# Reading the interface between a minibinder and a VpsT-like regulator

The starting design was a 67-residue minibinder that laid two strands and a helix against a largely aromatic helical surface of its target, a VpsT-like transcriptional regulator. All structures and binding effects described here are model predictions, and experiments might show something different.

Target sequence: MEKPNNIARVPCSLDKSFFRYWLMFLEPFHKLTKREIDVAASFVKQRYELSKVIKDSEILDRVTMSEDTKKKVREECNITLPHFQVILGKLRKNKVIVDGKINPKFIPNINADNDAFQLLLLFELK

Starting binder sequence: SYREELVLYKSGDKTAVLIHEIIDGKHFFTFKLRKGENIFEARIEIDGDDYNKIVASSKAVAALFFQ

Predicted starting complex, target first:
């Protein structure tokens, strides 16, 4: 019997566009404008990236709304601080941010390969 | 349990499909887009009353994705 390879192909579709499409898909539930979606999508993307290293959900949600993360969101969206603050208010009003964290209904359940750590090591050795 | 597949668009290398499932009274929607090798897939749990809204938003996202 041939031994199975531990290498798994993961489709690469988790860039900024994925999270924007995700929130557009949910537009009936948040009713955000295009720029507000851009900001929300950037936050959800940041949370996803942080979740790879932060496993405690309370710590993850707190770091996601940190000033460091907010700065990254403003830079990614190329948005001024005053406009960003207005959008944050809208995210709270529309229940996209609730109790200082992203409302779980707007966080996609992204099935990453359980072998992602092994996959990373194989790519590094090539 | 309940499962229904709705093909929203299919032409050439472009497909858009919305899958509606009801499991233990909970409604799940899986939205799958493909344009050649480019893929978007998402699954959510929502209230079933929002079916027509999700179909509409899925079509809007597909139109943008297929641009």
């Amino acid at each position: 019997m041939e031994k199975p390879n531990n290498i798994a192909r993961v489709p690469c579709s988790l860039d900024k566009s994925f999270f924007r499409y995700w929130l557009m898909f949910l537009e009936p539930f948040h009713k955000l404008t295009k720029r507000e979606i851009d900001v929300a999508a950037s936050f959800v993307k940041q949370r996803y990236e942080l979740s790879k290293v932060i496993k405690d959900s309370e710590i993850l949600d707190r770091v996601t709304m940190s000033e460091d993360t907010k700065k990254k969101v403003r830079e990614e969206c190329n948005i001024t601080l005053p406009h960003f603050q207005v959008i944050l208010g809208k995210l709270r009003k529309n229940k996209v941010i609730v109790d200082g964290k992203i409302n779980p209904k707007f966080i996609p359940n992204i099935n990453a390969d359980n072998d992602a750590f092994q996959l990373l090591l194989l790519f590094e050795l090539k | 349990s309940y499962r229904e597949e709705l093909v929203l668009y299919k032409s050439g290398d472009k497909t858009a499909v919305l899958i509606h499932e009801i499991i233990d009274g909970k409604h799940f929607f899986t939205f799958k887009l493909r344009k050649g090798e480019n893929i978007f897939e998402a699954r959510i749990e929502i209230d079933g009353d929002d079916y027509n809204k999700i179909v509409a938003s899925s079509k809007a996202v597909a139109a943008l994705f297929f641009q």

From the binder's third strand, F31 rested on target F25. Along the fourth, F40 met target F18, Y21 and W22, A42 faced W22, I44 covered W22, F25 and L26, and I46 reached F29.

The binder's helix ran back alongside, with D50, K53 and I54 gathered around target F25, P28 and F29. Binder S57 hydrogen-bonded to the backbone of target F25, while binder V61, L64 and F65 clustered near target Y21 and M24. Each design was compared with the best so far, called the template, which was initially this sequence.

## The aromatic core and its rim

Replacing S with W at position 58 was predicted to impair binding severely. This helix serine had only grazed target F25, and with tryptophan the binder could not be placed reliably. There was probably too little room for an indole ring.

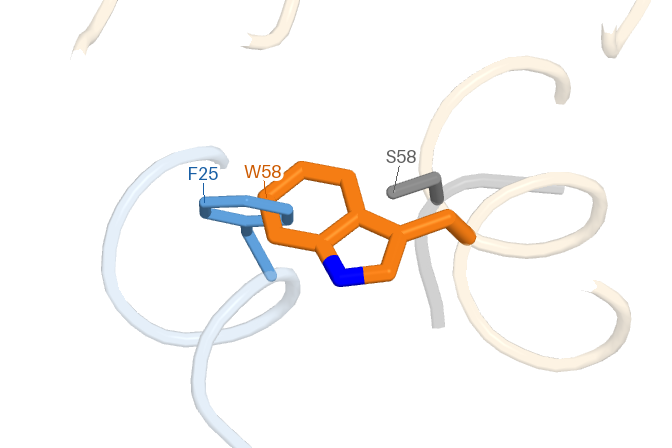
S to W at position 58 beside target F25, with the old side chain gray, the new one orange and the target residue blue. The close-ups each come from a single predicted structure, whose polar contacts are dashed; the text follows the consensus of the predictions, so the two can differ.

The next design combined F to L at position 40 with S to A at position 57, and was predicted to bind far worse. No dependable pose emerged. Leucine removed the ring that had met target F18, Y21 and W22, and alanine lacked a hydroxyl for the target's F25 backbone, so either loss could have mattered.

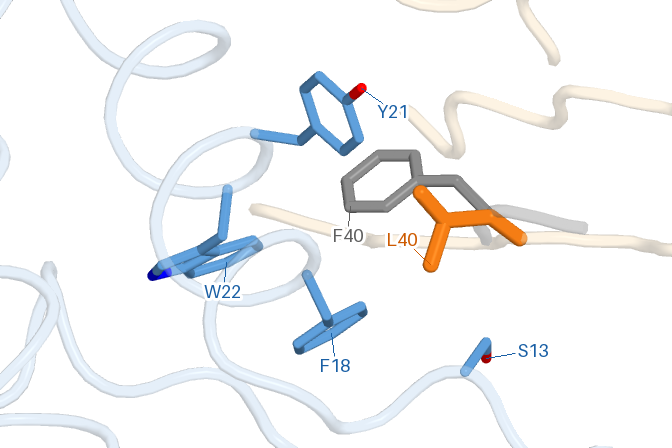
F to L at position 40, with target S13, F18, Y21 and W22.

On its own, F to L at position 40 was predicted to be very harmful, again leaving the pose uncertain. This replacement was enough to account for the previous result, so the cost of losing S57 remained unknown. The target's aromatic cluster apparently preferred a broad, flat ring to a branched aliphatic chain.

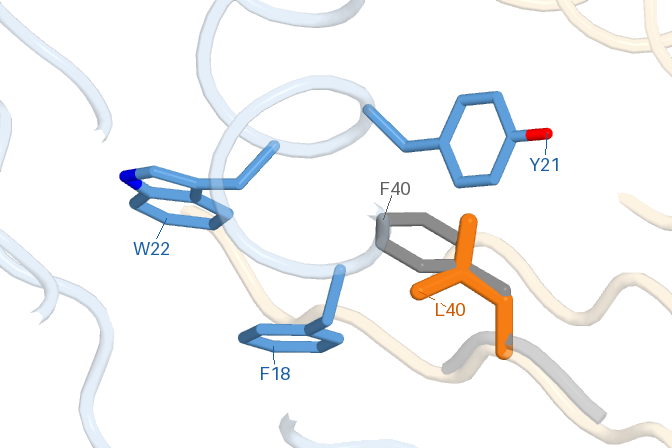
F to L at position 40 among target F18, Y21 and W22.

Together, F to D at position 31 and R to H at position 43 were predicted to destabilize the complex greatly. Of these two strand residues, F31 had lain against target F25, whereas R43 had merely brushed target W22. Burying a carboxylate seemed the likelier problem, but the design gave no trustworthy pose and the effects were not separated.

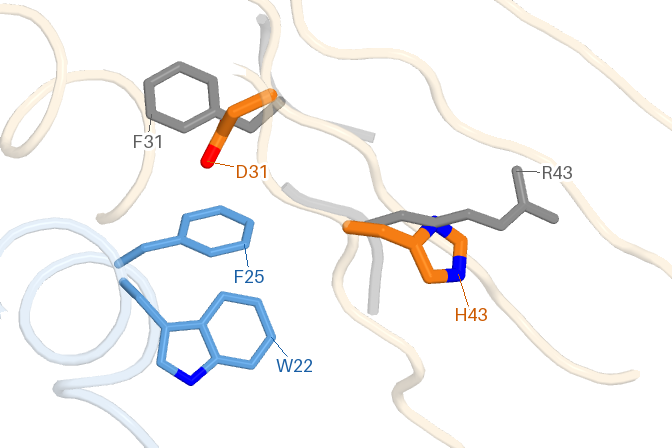
R to H at position 43 and F to D at position 31, with target W22 and F25.

Near the start of the helix, D to E at position 50 was predicted to impair binding sharply. Aspartate had touched target F29, and with glutamate the binder had no well-defined placement. The contacts did not explain why one extra methylene cost so much.

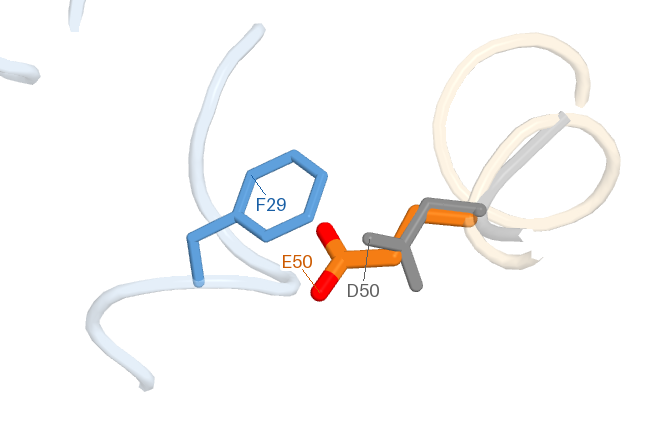
D to E at position 50, next to target F29.

## The helix beside target R20 and Y21

A design with L to E at position 64 was predicted to bind better. Glutamate kept leucine's contacts with target Y21 and M24 and added a salt bridge to target R20. Its methylenes presumably supplied enough packing while its charged tip paired with the arginine. The pose shifted, binder I54 gained contact with target P28, and this design became the template.

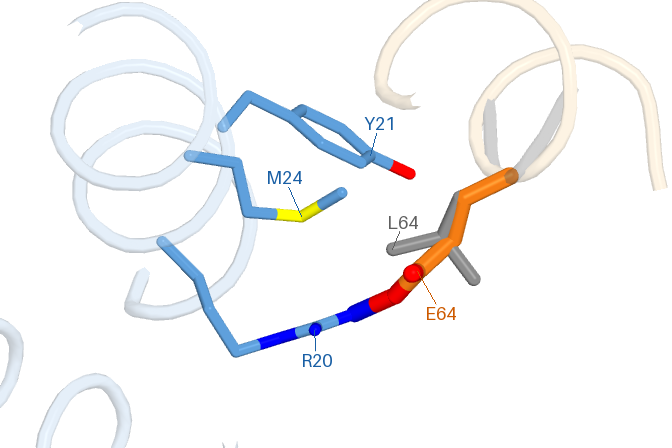
L to E at position 64, with target R20, Y21 and M24.

Pairing F to A at position 31 with E to L at position 64 was predicted to be harmful. The binder shifted, with A31 still touching target F25 and L64 still against target Y21 and M24, but the bridge to R20 was gone. That loss offered a plausible explanation, although the smaller side chain at 31 may have contributed.

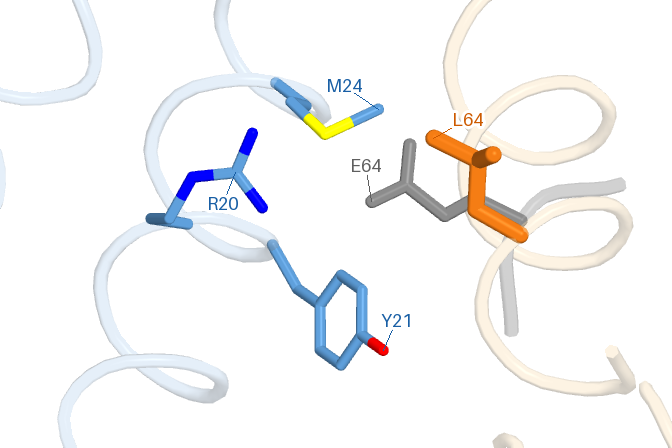
E to L at position 64, with target R20, Y21 and M24.

Changing E to D at position 64 was predicted to be harmless, leaving binding about the same. Aspartate preserved the packing and the bridge to target R20, and added a hydrogen bond to target Y21. Elsewhere, binder I46 gained contact with target F29 as I54 lost target P28. The charge seemed to matter more than chain length, and the template kept E64.

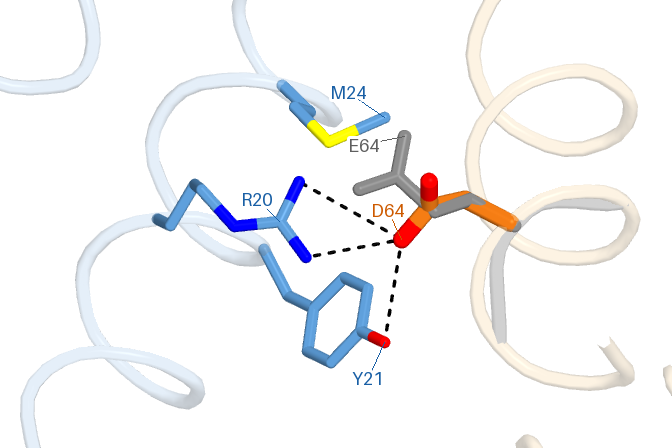
E to D at position 64, with target R20, Y21 and M24.

The combination of E to H at position 37 and V to I at position 61 was predicted to bind much worse, and its pose was unreliable. E37 had sat in a loop without lasting target contact, while V61 had nestled among target Y21, M24 and F25. Isoleucine may have crowded that site, though an effect of the loop replacement could not be excluded.

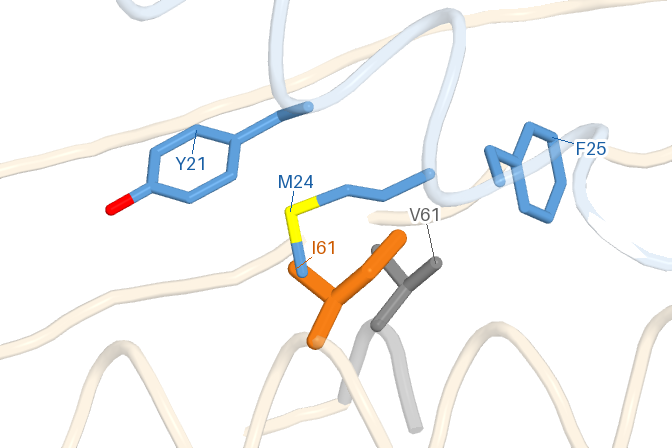
V to I at position 61 among target Y21, M24 and F25.

## The strand over target W22

Replacing A with E at position 42 was predicted to destabilize the complex severely. In the template, alanine's methyl group lay against target W22 and F25. Glutamate yielded no credible pose, probably because it brought both bulk and charge between those rings.

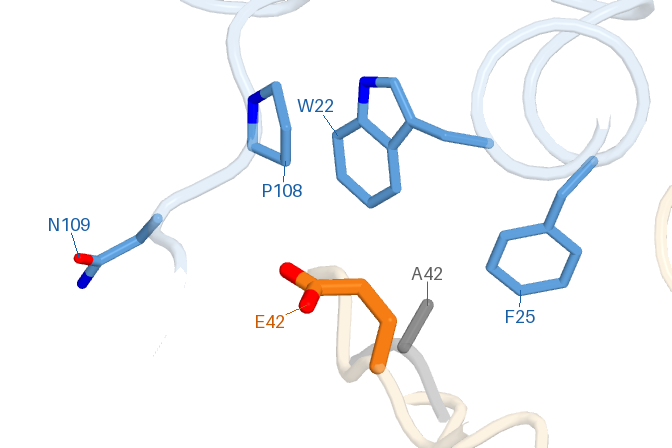
A to E at position 42, with target W22, F25, P108 and N109.

With A to Y at position 42, the design was predicted to bind far worse and likewise could not be positioned with confidence. Since an uncharged aromatic residue also fared badly, limited space beside target W22 and F25 was the simplest reading of both results.

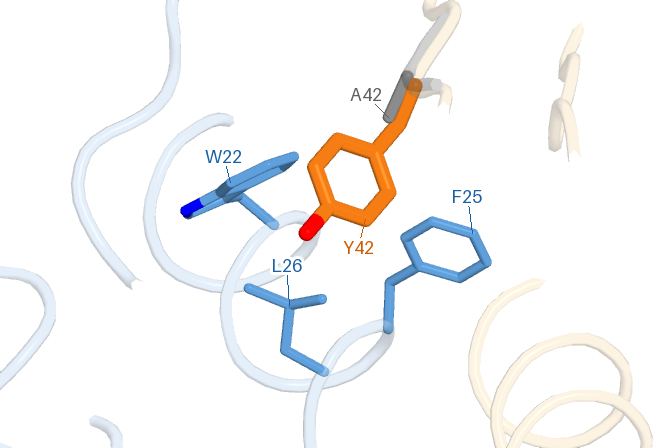
A to Y at position 42, with target W22, F25 and L26.

## The flanks at target Y21 and F29

Introducing N to R at position 38 along with D to Y at position 50 was predicted to improve binding. On the fourth strand, asparagine had hardly reached target P11, whereas arginine formed a salt bridge with target D15 and a hydrogen bond to Y21. Tyrosine widened the contact at 50 from target F29 alone to P28, F29 and L125, a nonpolar patch suited to a ring. Binder I46 also gained target F29, while I54 lost P28. Either replacement could have supplied the benefit, and both entered the template.

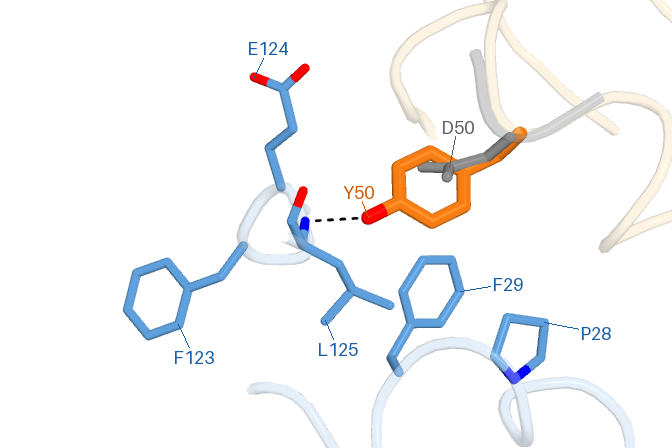
D to Y at position 50, with target P28, F29, F123, E124 and L125.

A design carrying Y to D at position 50 and V to L at position 61 was predicted to bind worse. Aspartate touched only target F29, while leucine kept valine's three partners. The pose moved, separating binder R38 from target D15 and removing the packing of binder S57 against target F25. Reduced coverage at 50, crowding at 61, or both might have been responsible.

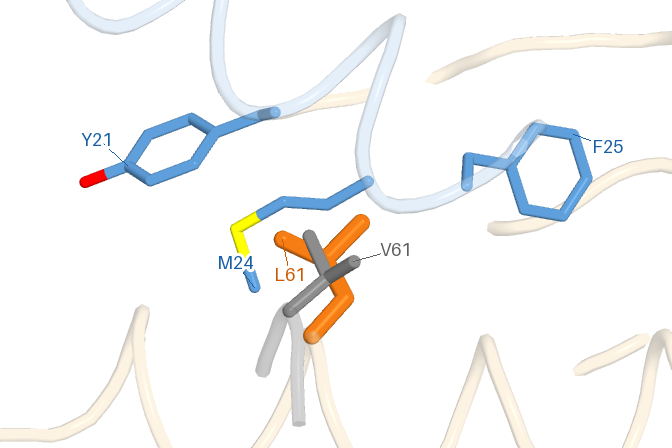
V to L at position 61, with target Y21, M24 and F25.

On the fourth strand, I to A at position 46 was predicted to stabilize the complex. Both side chains touched target F29, so the contacts did not explain the gain. A46 was carried forward in the new template.

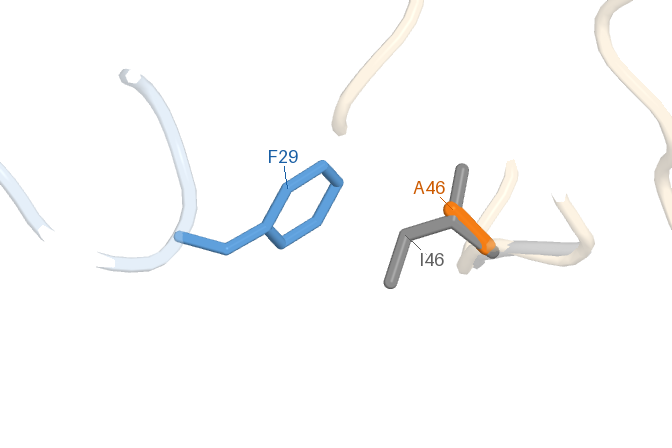
I to A at position 46, beside target F29.

## The third strand

The binder replacement F to R at position 29 was predicted to be very harmful. Old and new side chains alike only skimmed target F25, but the pose shifted and binder I54 lost contact with the target's F29. The binder's phenylalanine may have supported its own core, a role poorly suited to a charged residue.

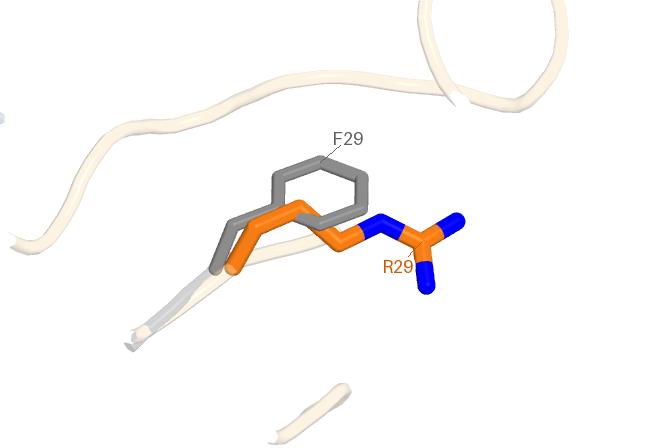
F to R at binder position 29, with no target residue near enough to draw.

Exchanging K for V at position 32 was predicted to leave binding essentially unchanged. Lysine had no persistent partner, whereas valine met target L120, as did binder I39. Binder V17 also reached target F123, and binder R34 formed a salt bridge with target E124. These peripheral contacts brought no clear predicted benefit, and the template retained K32.

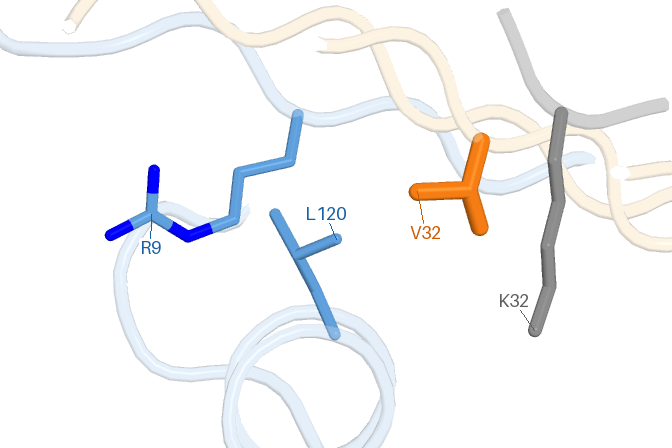
K to V at position 32, with target R9 and L120.

## The helix face over target F25

Changing S to L at position 58 was predicted to impair binding greatly. Leucine did not maintain even serine's glancing contact with target F25. Binder S57 lost its hydrogen bond to that residue's backbone, and binder I54 left target F29, suggesting that the added bulk disturbed the seating of the helix.

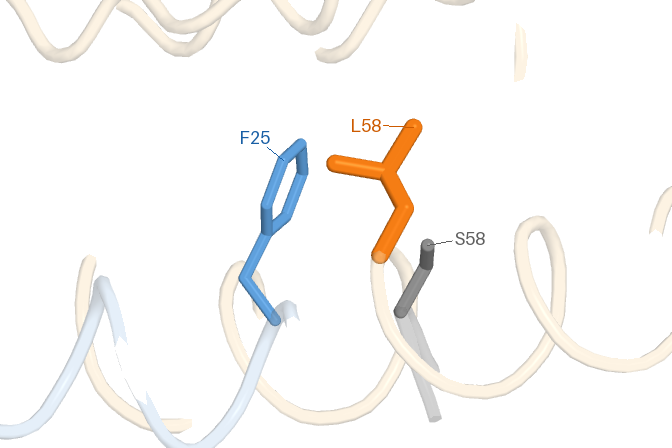
S to L at position 58, near target F25.

Combining V to I at position 61 with F to W at position 65 was predicted to destabilize the complex markedly. Both larger residues kept their partners, target Y21, M24 and F25 for I61 and Y21 for W65. However, binder R38 lost its hydrogen bond to target Y21, and binder S57 and E64 lost their packing against target F25 and M24, respectively. The extra volume may have wedged the surfaces apart, though neither replacement was tested alone.

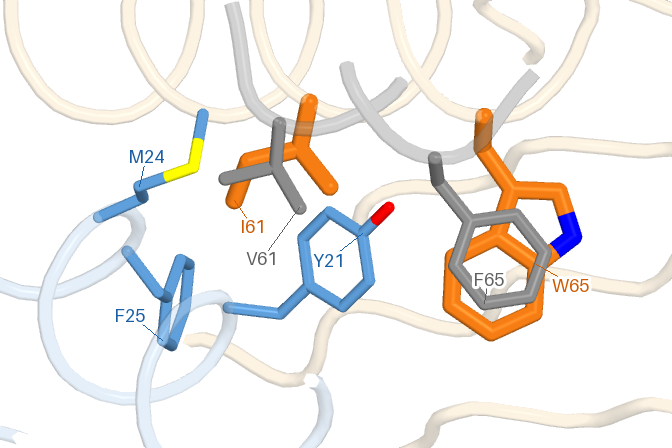
V to I at position 61 and F to W at position 65, with target Y21, M24 and F25.

The design with S to K at position 58 was predicted to bind far worse. Serine's light touch on target F25 gave way to an uncertain pose. Aromatic, aliphatic and charged replacements had all fared poorly here, which pointed to size as the shared problem.

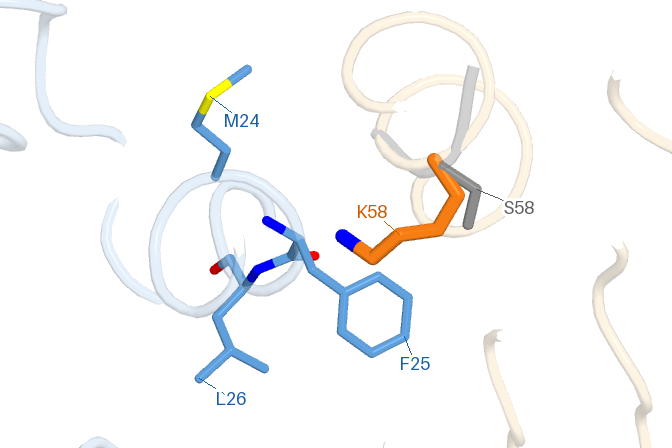
S to K at position 58, with target M24, F25 and L26.

## The whole interface

The best design carried N to R at position 38, I to A at 46, D to Y at 50 and L to E at 64, and was predicted to bind far better than the start.

Final binder sequence: SYREELVLYKSGDKTAVLIHEIIDGKHFFTFKLRKGERIFEARIEADGDYYNKIVASSKAVAAEFFQ

Its confidently modelled interface retained the aromatic core. Binder E64 bridged to target R20, Y50 covered target P28 and F29, and R38 hydrogen-bonded to target Y21, although the contacts with target D15 and L125 did not persist. Binder E41 and R43 made backbone hydrogen bonds with target R9 and I7, respectively, and E41 also formed a salt bridge with R9.

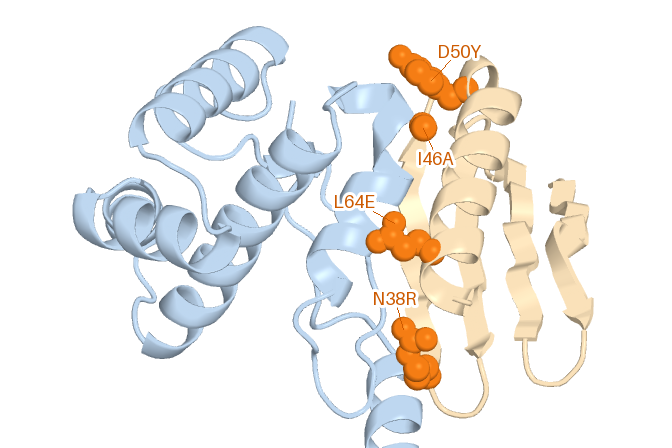
The final complex, with the target pale blue, the binder pale orange and side chains that differ from the start as orange spheres.

For this target, the predictions favored a close-fitting nonpolar face built from binder F31, F40, I44, I54, V61 and F65, with S57 bonded to the target backbone. The clearest preferences were for a ring at 40, small residues at 42 and 58, alanine over isoleucine at 46, and an acid at 64 facing target R20. Arginine at 38 and tyrosine at 50 were favored as a pair. The predictions argued against bulk at 42 or 58, arginine at binder position 29 and glutamate at 50. Less certainly, because the evidence came from paired replacements, they also disfavored losing the ring at 31 or enlarging V61.